The target was mannose-1-phosphate guanylyltransferase from Gammaproteobacteria.

Target sequence: MRAMLLAAGLGTRLRPLTDSRPKPLLEVGGLTLIEHQIRRLQDAGIQEIVVNLHYMGQRIEKTLGDGSRWGAKIHYSWEQDLLETGGGIKAALDIIGDEAFAVVSSDVYMDMNYEDLPRNLVSGSLGCLVMVSNPPHHPRGDFSLNGDRLEFEGNRMTYSGVSVLNPEIFQGIEEDAFPLRWALERAITAGRLHGMLHNGYWCDVGTPERYALLEKHLSSLEADE

Starting minibinder sequence: DEEEVRELFERALDNPDFRDQYFGGDSKHGDGDDDLSREEMLAYFRRFLKFLSRYAGDGDDYYEQFLRRLDRSDDDRRRRRR

The predicted pose of the binder on its target:
Amino acid sequence: MRAMLLAAGLGTRLRPLTDSRPKPLLEVGGLTLIEHQIRRLQDAGIQEIVVNLHYMGQRIEKTLGDGSRWGAKIHYSWEQDLLETGGGIKAALDIIGDEAFAVVSSDVYMDMNYEDLPRNLVSGSLGCLVMVSNPPHHPRGDFSLNGDRLEFEGNRMTYSGVSVLNPEIFQGIEEDAFPLRWALERAITAGRLHGMLHNGYWCDVGTPERYALLEKHLSSLEADE
Amino acid sequence: DEEEVRELFERALDNPDFRDQYFGGDSKHGDGDDDLSREEMLAYFRRFLKFLSRYAGDGDDYYEQFLRRLDRSDDDRRRRRR
Repeated sequence: MRAMLLAAGLGTRLRPLTDSRPKPLLEVGGLTLIEHQIRRLQDAGIQEIVVNLHYMGQRIEKTLGDGSRWGAKIHYSWEQDLLETGGGIKAALDIIGDEAFAVVSSDVYMDMNYEDLPRNLVSGSLGCLVMVSNPPHHPRGDFSLNGDRLEFEGNRMTYSGVSVLNPEIFQGIEEDAFPLRWALERAITAGRLHGMLHNGYWCDVGTPERYALLEKHLSSLEADE
Repeated sequence: DEEEVRELFERALDNPDFRDQYFGGDSKHGDGDDDLSREEMLAYFRRFLKFLSRYAGDGDDYYEQFLRRLDRSDDDRRRRRR
């Protein structure tokens, strides 16, 4: 299984922290945000990783290299224009290939063991989203999880930024730039999008306040060692 | 009718639950972590409706699908406020 690791965002809400350093390279708990994800992917045996680059992408590429430090192999997908998440993944499909692949945001921290990610999707499924409880800044969530199926209606939960997708989810889309949400909603409308629940820790590192909360959380884990 | 479509989108943006579904999270929406202006949110919905019109199934009314989602969100809000 290959992974798409999303690193092309601008990080504007984290200024001044991101004035001299791209968001994926911000440090928390002794590692960069993107390094936490690479290590979790590698620990799960997911060693072929595609990273999309835009904002300060040369700095990210220089820092990560070929991924051999982690026993990984990193390929880069350069985006000259902002493609949004859906467009960025679609643009990288010729590197990702034709099989189900993991999608991981560098903007999140989650204590999930990525060995738990499905390596095979349910027959006819276009994806499996990892869902979490709604954070205070997104109180209404994204989609409801009814059994293993995602729907629009019901008690909505938040998409964690971590999923396994079938490349077919993008089939027939001609737009170069579009949000991933649009492909996900098309799949839900077709009854072909699934999900799983993560009850552990999750943080989308979007603001200095949430960055500080993550540091506090990781410090408490060290104390419990 | 463009004016009717704009009024639908304005109604969608005036519903905080519906607005939050599309613009509230950081990690899902194009990985855009910027706050969007109201005009940018309207532009988003115009792009979205166009996307739906291209990829909806035969015979589907994509405008009515959007409207039904908004109506249900409004109904859910009324039930919660009681």

Binding was never measured, and every structure and outcome described here is a computational prediction.

The first mutant, D33→N, D34→N and R54→K, was predicted to perform about as well as the starting binder, which remained the reference. The loop asparagines gave up hydrogen bonds to target G11, T12 and R13, while K54 kept the salt bridge to target E175 and added one to E174. These effects may have cancelled.

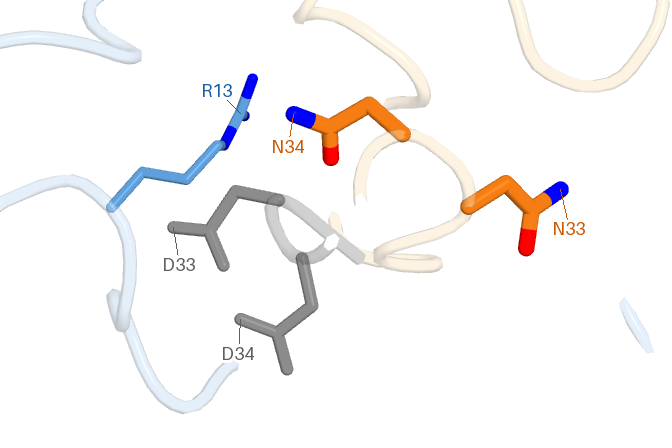
D33→N and D34→N near target R13, with the old binder overlaid on the new pose (old side chains gray, new orange, target residues blue). Each close-up shows one of several predicted models, with close polar atoms joined by dashes; a bond that most other predictions lack is treated as absent in the text.

Combining D33→E, Y55→Q, G57→V and Y62→L gave a predicted gain. The binder shifted, and two positions that had lacked stable contacts joined the interface: V57 against target A190, and L62 against target R186 and T189. Q55 hydrogen-bonded to target R186, and E33 lay against target R13. The added nonpolar packing plausibly helped, although no change was isolated. All four entered the reference.

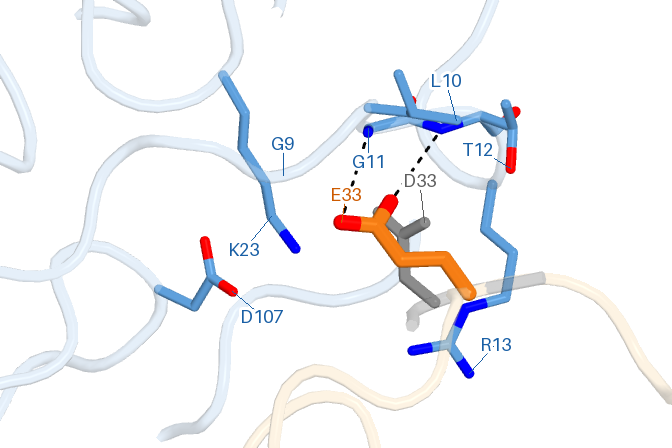
D33→E beside target residues G9 to R13.

Q21→V with V57→L left the prediction essentially unchanged and was not kept. In helix 2, V21 still touched target R181 but lost glutamine's hydrogen bonds to it and to the target's D142 backbone. L57 exchanged target A190 for R186.

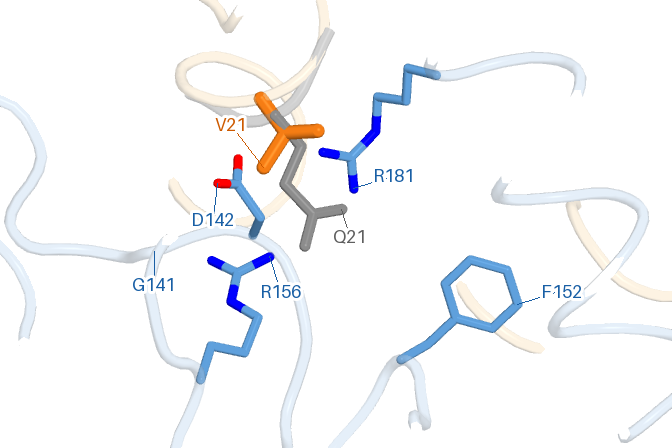
Q21→V near target D142 and R181.

A predicted loss followed D34→K, L62→F and R72→W. In helix 4, W72 could not replace the salt bridge to target E153, and F62 reached the same partners as leucine while binder V57 lost target A190. K34 made no lasting contact. The missing charge pair may explain part of the loss.

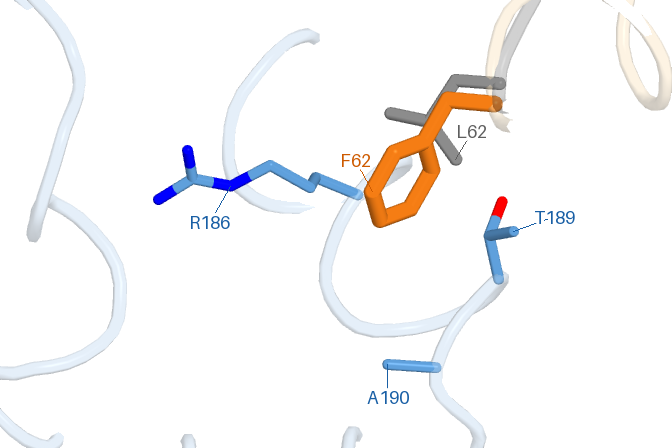
L62→F near target R186, T189 and A190.

H29→L with D34→E produced a predicted gain and became the reference. Histidine had only grazed target D142 and Y159, whereas leucine at this loop position packed against both, as well as target F143 and R181. E34 remained marginal, so the leucine's fit against aromatic rings and neighbouring side chains was the likelier cause.

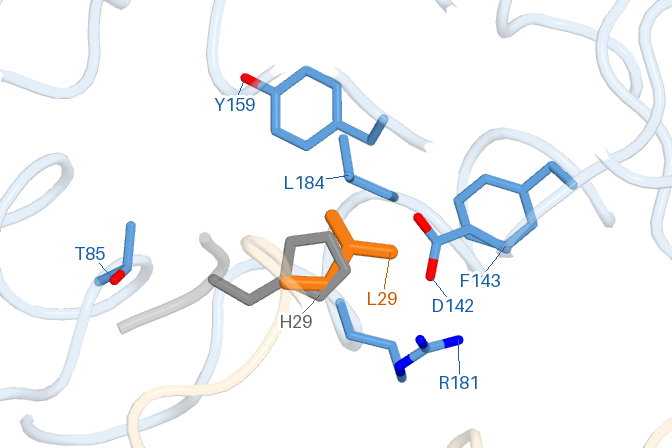
H29→L among target D142, F143, Y159 and R181.

The mutant carrying D17→E, F48→I, Q55→N and R72→F showed a predicted loss. E17 kept its salt bridge to target R156 but not to R140, and F72 forfeited the one to target E153. I48 still met target W182, and N55 found contacts with target I173 and E175. Reduced charge pairing again seemed a likely contributor.

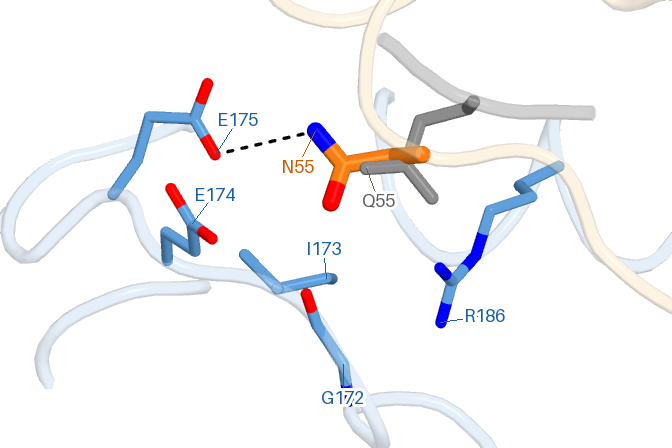
Q55→N near target I173, E175 and R186.

Together, D20→E, F51→M, L62→W and R69→K caused a large predicted loss. K69 stayed against target F152 but lacked arginine's salt bridge to target E185, and M51 removed an aromatic ring from beside target W182. E20 and W62 kept their predecessors' partners. The contacts did not single out a cause.

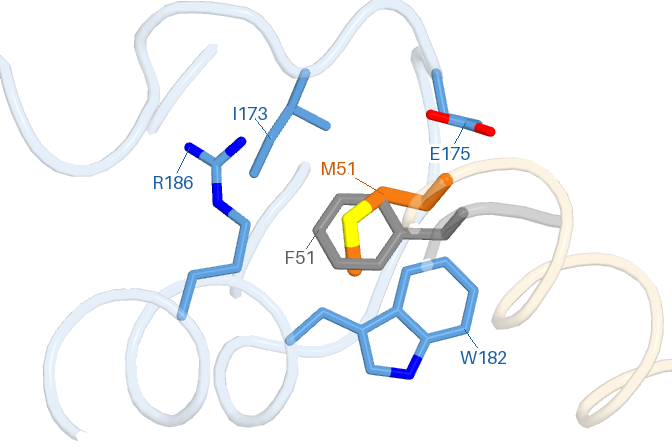
F51→M near target I173, E175, W182 and R186.

D20→E, this time with Q65→V and R77→Q, yielded a predicted gain, and all three were carried forward. In helix 2, E20 traded a salt bridge with target R140 for hydrogen bonds to target H138 and the R140 backbone, and packed along that loop. In helix 4, V65 offered target T189 a nonpolar neighbour, while Q77 only brushed target R140. E20 had not made these hydrogen bonds in the preceding mutant, suggesting that they depended on context.

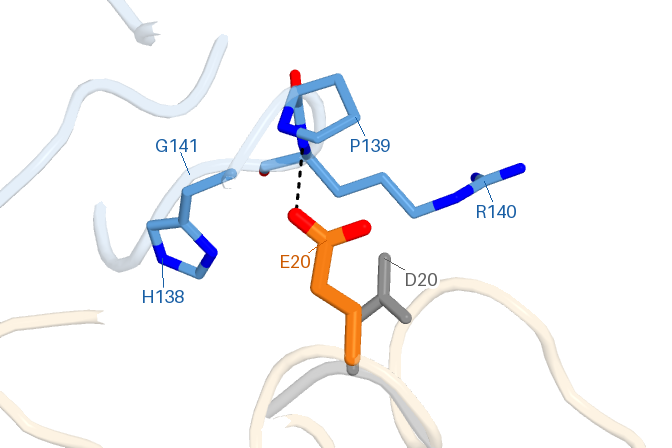
D20→E beside target H138, P139 and R140.

D17→Q, E20→I, E33→T and E34→Y led to a predicted loss. Removing these acids eliminated salt bridges from position 17 to target R140 and R156, and from position 34 to target R15. The hydrogen bonds of E20 also disappeared, as did those from E33 to the target's L10–T12 backbone. Carboxylates probably suited these regions because they can pair with both arginines and backbone NH groups.

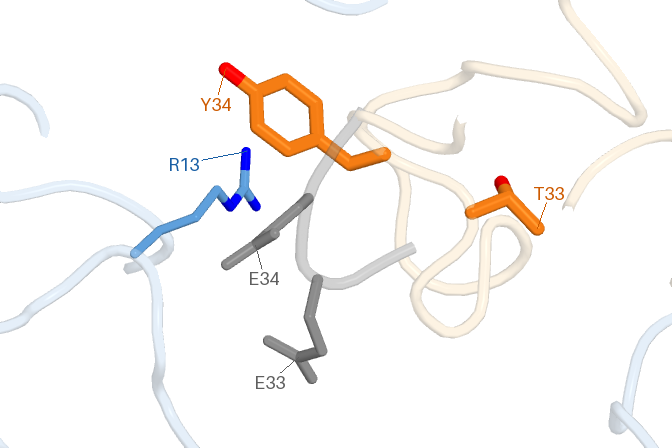
E33→T and E34→Y near target R13, with the old binder overlaid on the new pose.

For F48→Y, V65→Y, R69→D and R72→A, the predicted loss was large. Helix 4 surrendered its salt bridges to target E185 and E153. D69 instead paired with target R140 and R156, which binder D17 no longer bridged. New hydrogen bonds from Y48 to target E185 and from Y65 to target R156 apparently did not compensate.

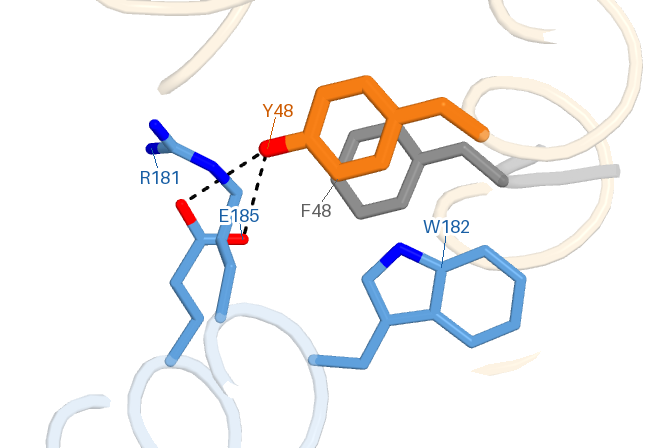
F48→Y near target R181, W182 and E185.

P16→D, G25→P and F48→L were neutral in the prediction, and the reference stood. D16 replaced packing against target R140 with a salt bridge, and P25 engaged target R13 more closely than glycine had. L48 preserved the contact with target W182, suggesting that this helix 3 position did not require a ring.

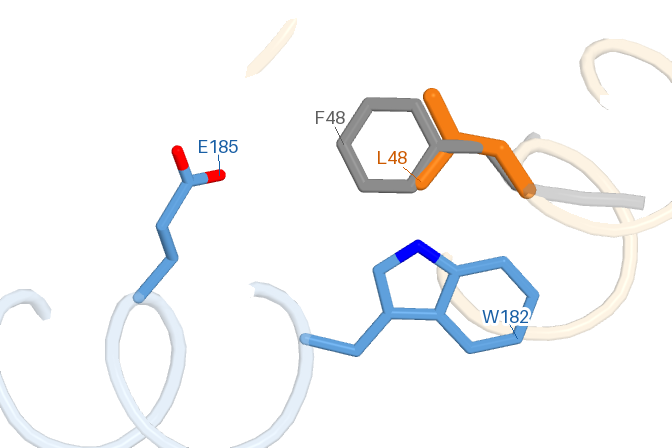
F48→L near target W182 and E185.

With P16→D, Y44→R and F51→Y, the result was a large predicted loss. In helix 3, R44 lost tyrosine's packing and hydrogen bond with target W182 and scarcely reached target E84. Y51 retained phenylalanine's partners and added a hydrogen bond to the W182 backbone, while D16 had little contact with target R140. Poorer coverage of the target tryptophan was a plausible cause.

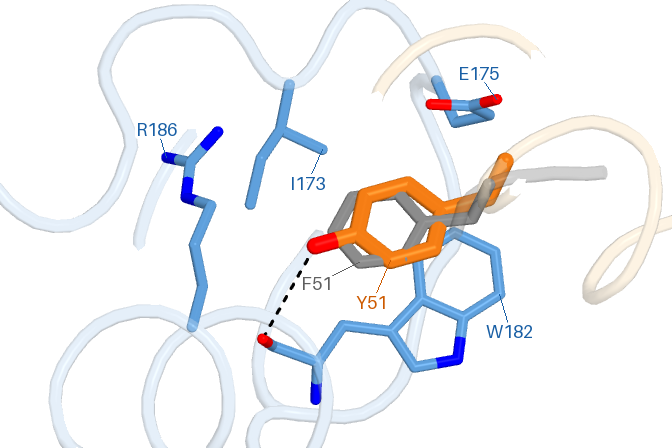
F51→Y near target I173, E175 and W182.

The loop changes G25→Q, S27→E and E33→D also brought a large predicted loss. Position 27 left target H138 and paired with target K23, but its new negative charge lay near target D107. Binder D26 likewise approached target D142. Q25 hydrogen-bonded to target R13, and the shorter D33 held the target backbone but no longer reached L10. Repulsion within a rearranged loop may have outweighed the new bonds.

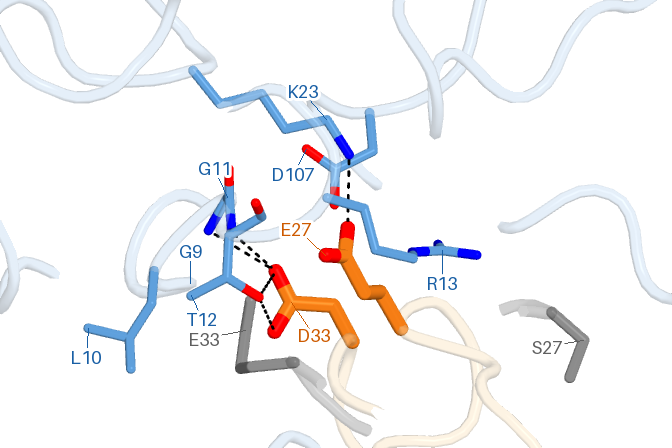
E33→D and S27→E near target G9 to R13, K23 and D107.

R11→Q with F51→Y resulted in a predicted loss. Position 11, in helix 1, had no persistent target contact before or after, which pointed to the tyrosine without proving it responsible. Y51 again hydrogen-bonded to the target's W182 backbone, but burying its hydroxyl may have cost more than that bond returned. Binder P16 and E20 also lost some contacts around target R140.

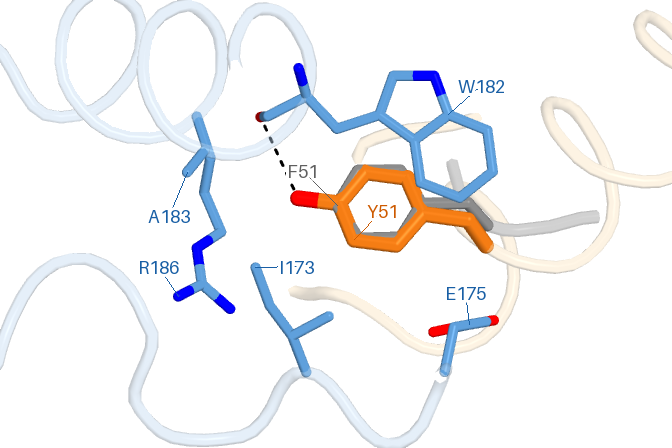
F51→Y among target I173, W182, A183 and R186.

Pairing Y44→R with F51→Y gave a large predicted loss. R44 formed a salt bridge with target E84 but abandoned target W182, and Y51 lost its packing against target I173 and E175. Both mutants containing R44 fared worse than the Y51 mutant without it, implying that the charge pair was a poor substitute for Y44.

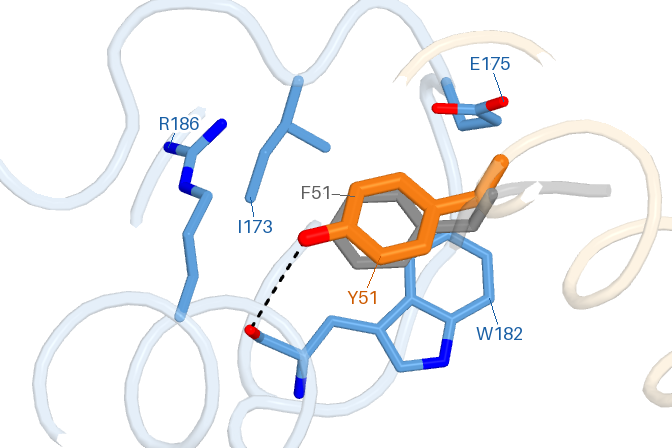
F51→Y with target I173, E175, W182 and R186.

F51→I, V57→L and R69→M incurred a large predicted loss. The mutant could not be placed reliably on the target, so its contacts offered no explanation. In the reference, F51 had lain against target W182, V57 against target T189 and A190, and R69 had paired with target E185.

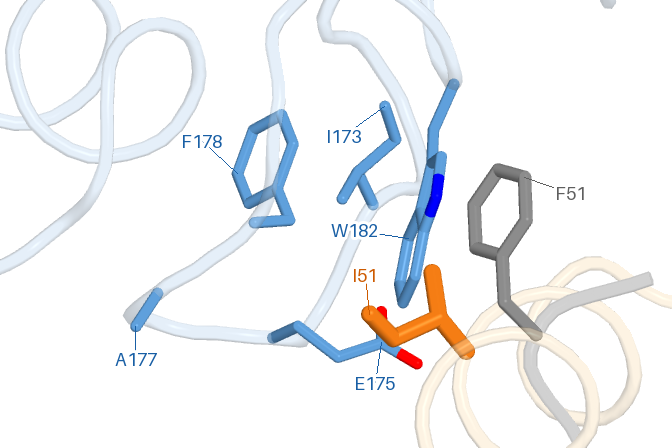
F51→I overlaid on the reference pose, near target I173, F178 and W182.

The best design carried D20→E, H29→L, D33→E, D34→E, Y55→Q, G57→V, Y62→L, Q65→V and R77→Q. It showed a large predicted gain over the start, and its interface was modelled with confidence.

Final sequence: DEEEVRELFERALDNPDFREQYFGGDSKLGDGEEDLSREEMLAYFRRFLKFLSRQAVDGDDLYEVFLRRLDRSDDDQRRRRR

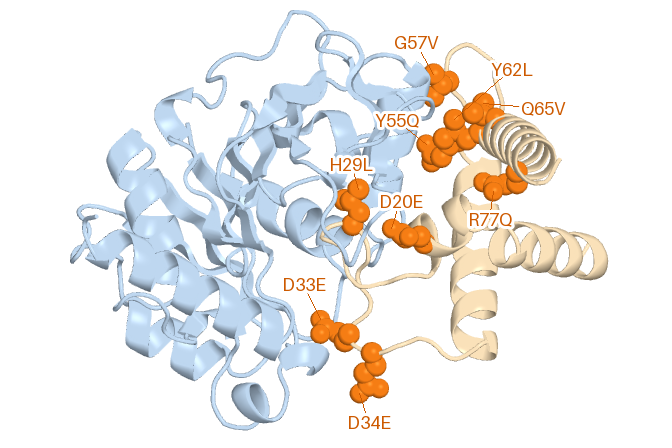
The final complex, with the target pale blue, the binder pale orange and side chains that differ from the start as orange spheres.

Because changes were always made in groups, preferences at single positions remained inferences. The predictions favored a binder that covered target W182 with Y44, F51 and a hydrophobic residue at 48, where leucine was tolerated. They also favored aliphatic side chains on other patches: L29 against target F143 and Y159, and V57, L62 and V65 along the target helix bearing R186, T189 and A190, with Q55 hydrogen-bonding nearby.

Around this packing, the favored designs matched the target's polar groups. Binder D17 and E20 faced target H138, R140 and R156, binder E33 and E34 faced the target's L10–R15 segment, and binder R69 and R72 paired with target E185 and E153. The predictions argued against stripping those charges, adding an acid near target D107, or placing arginine at binder position 44, tyrosine, methionine or isoleucine at 51, or an aromatic ring at 62. An extra hydrogen bond or salt bridge did not by itself signal a predicted gain.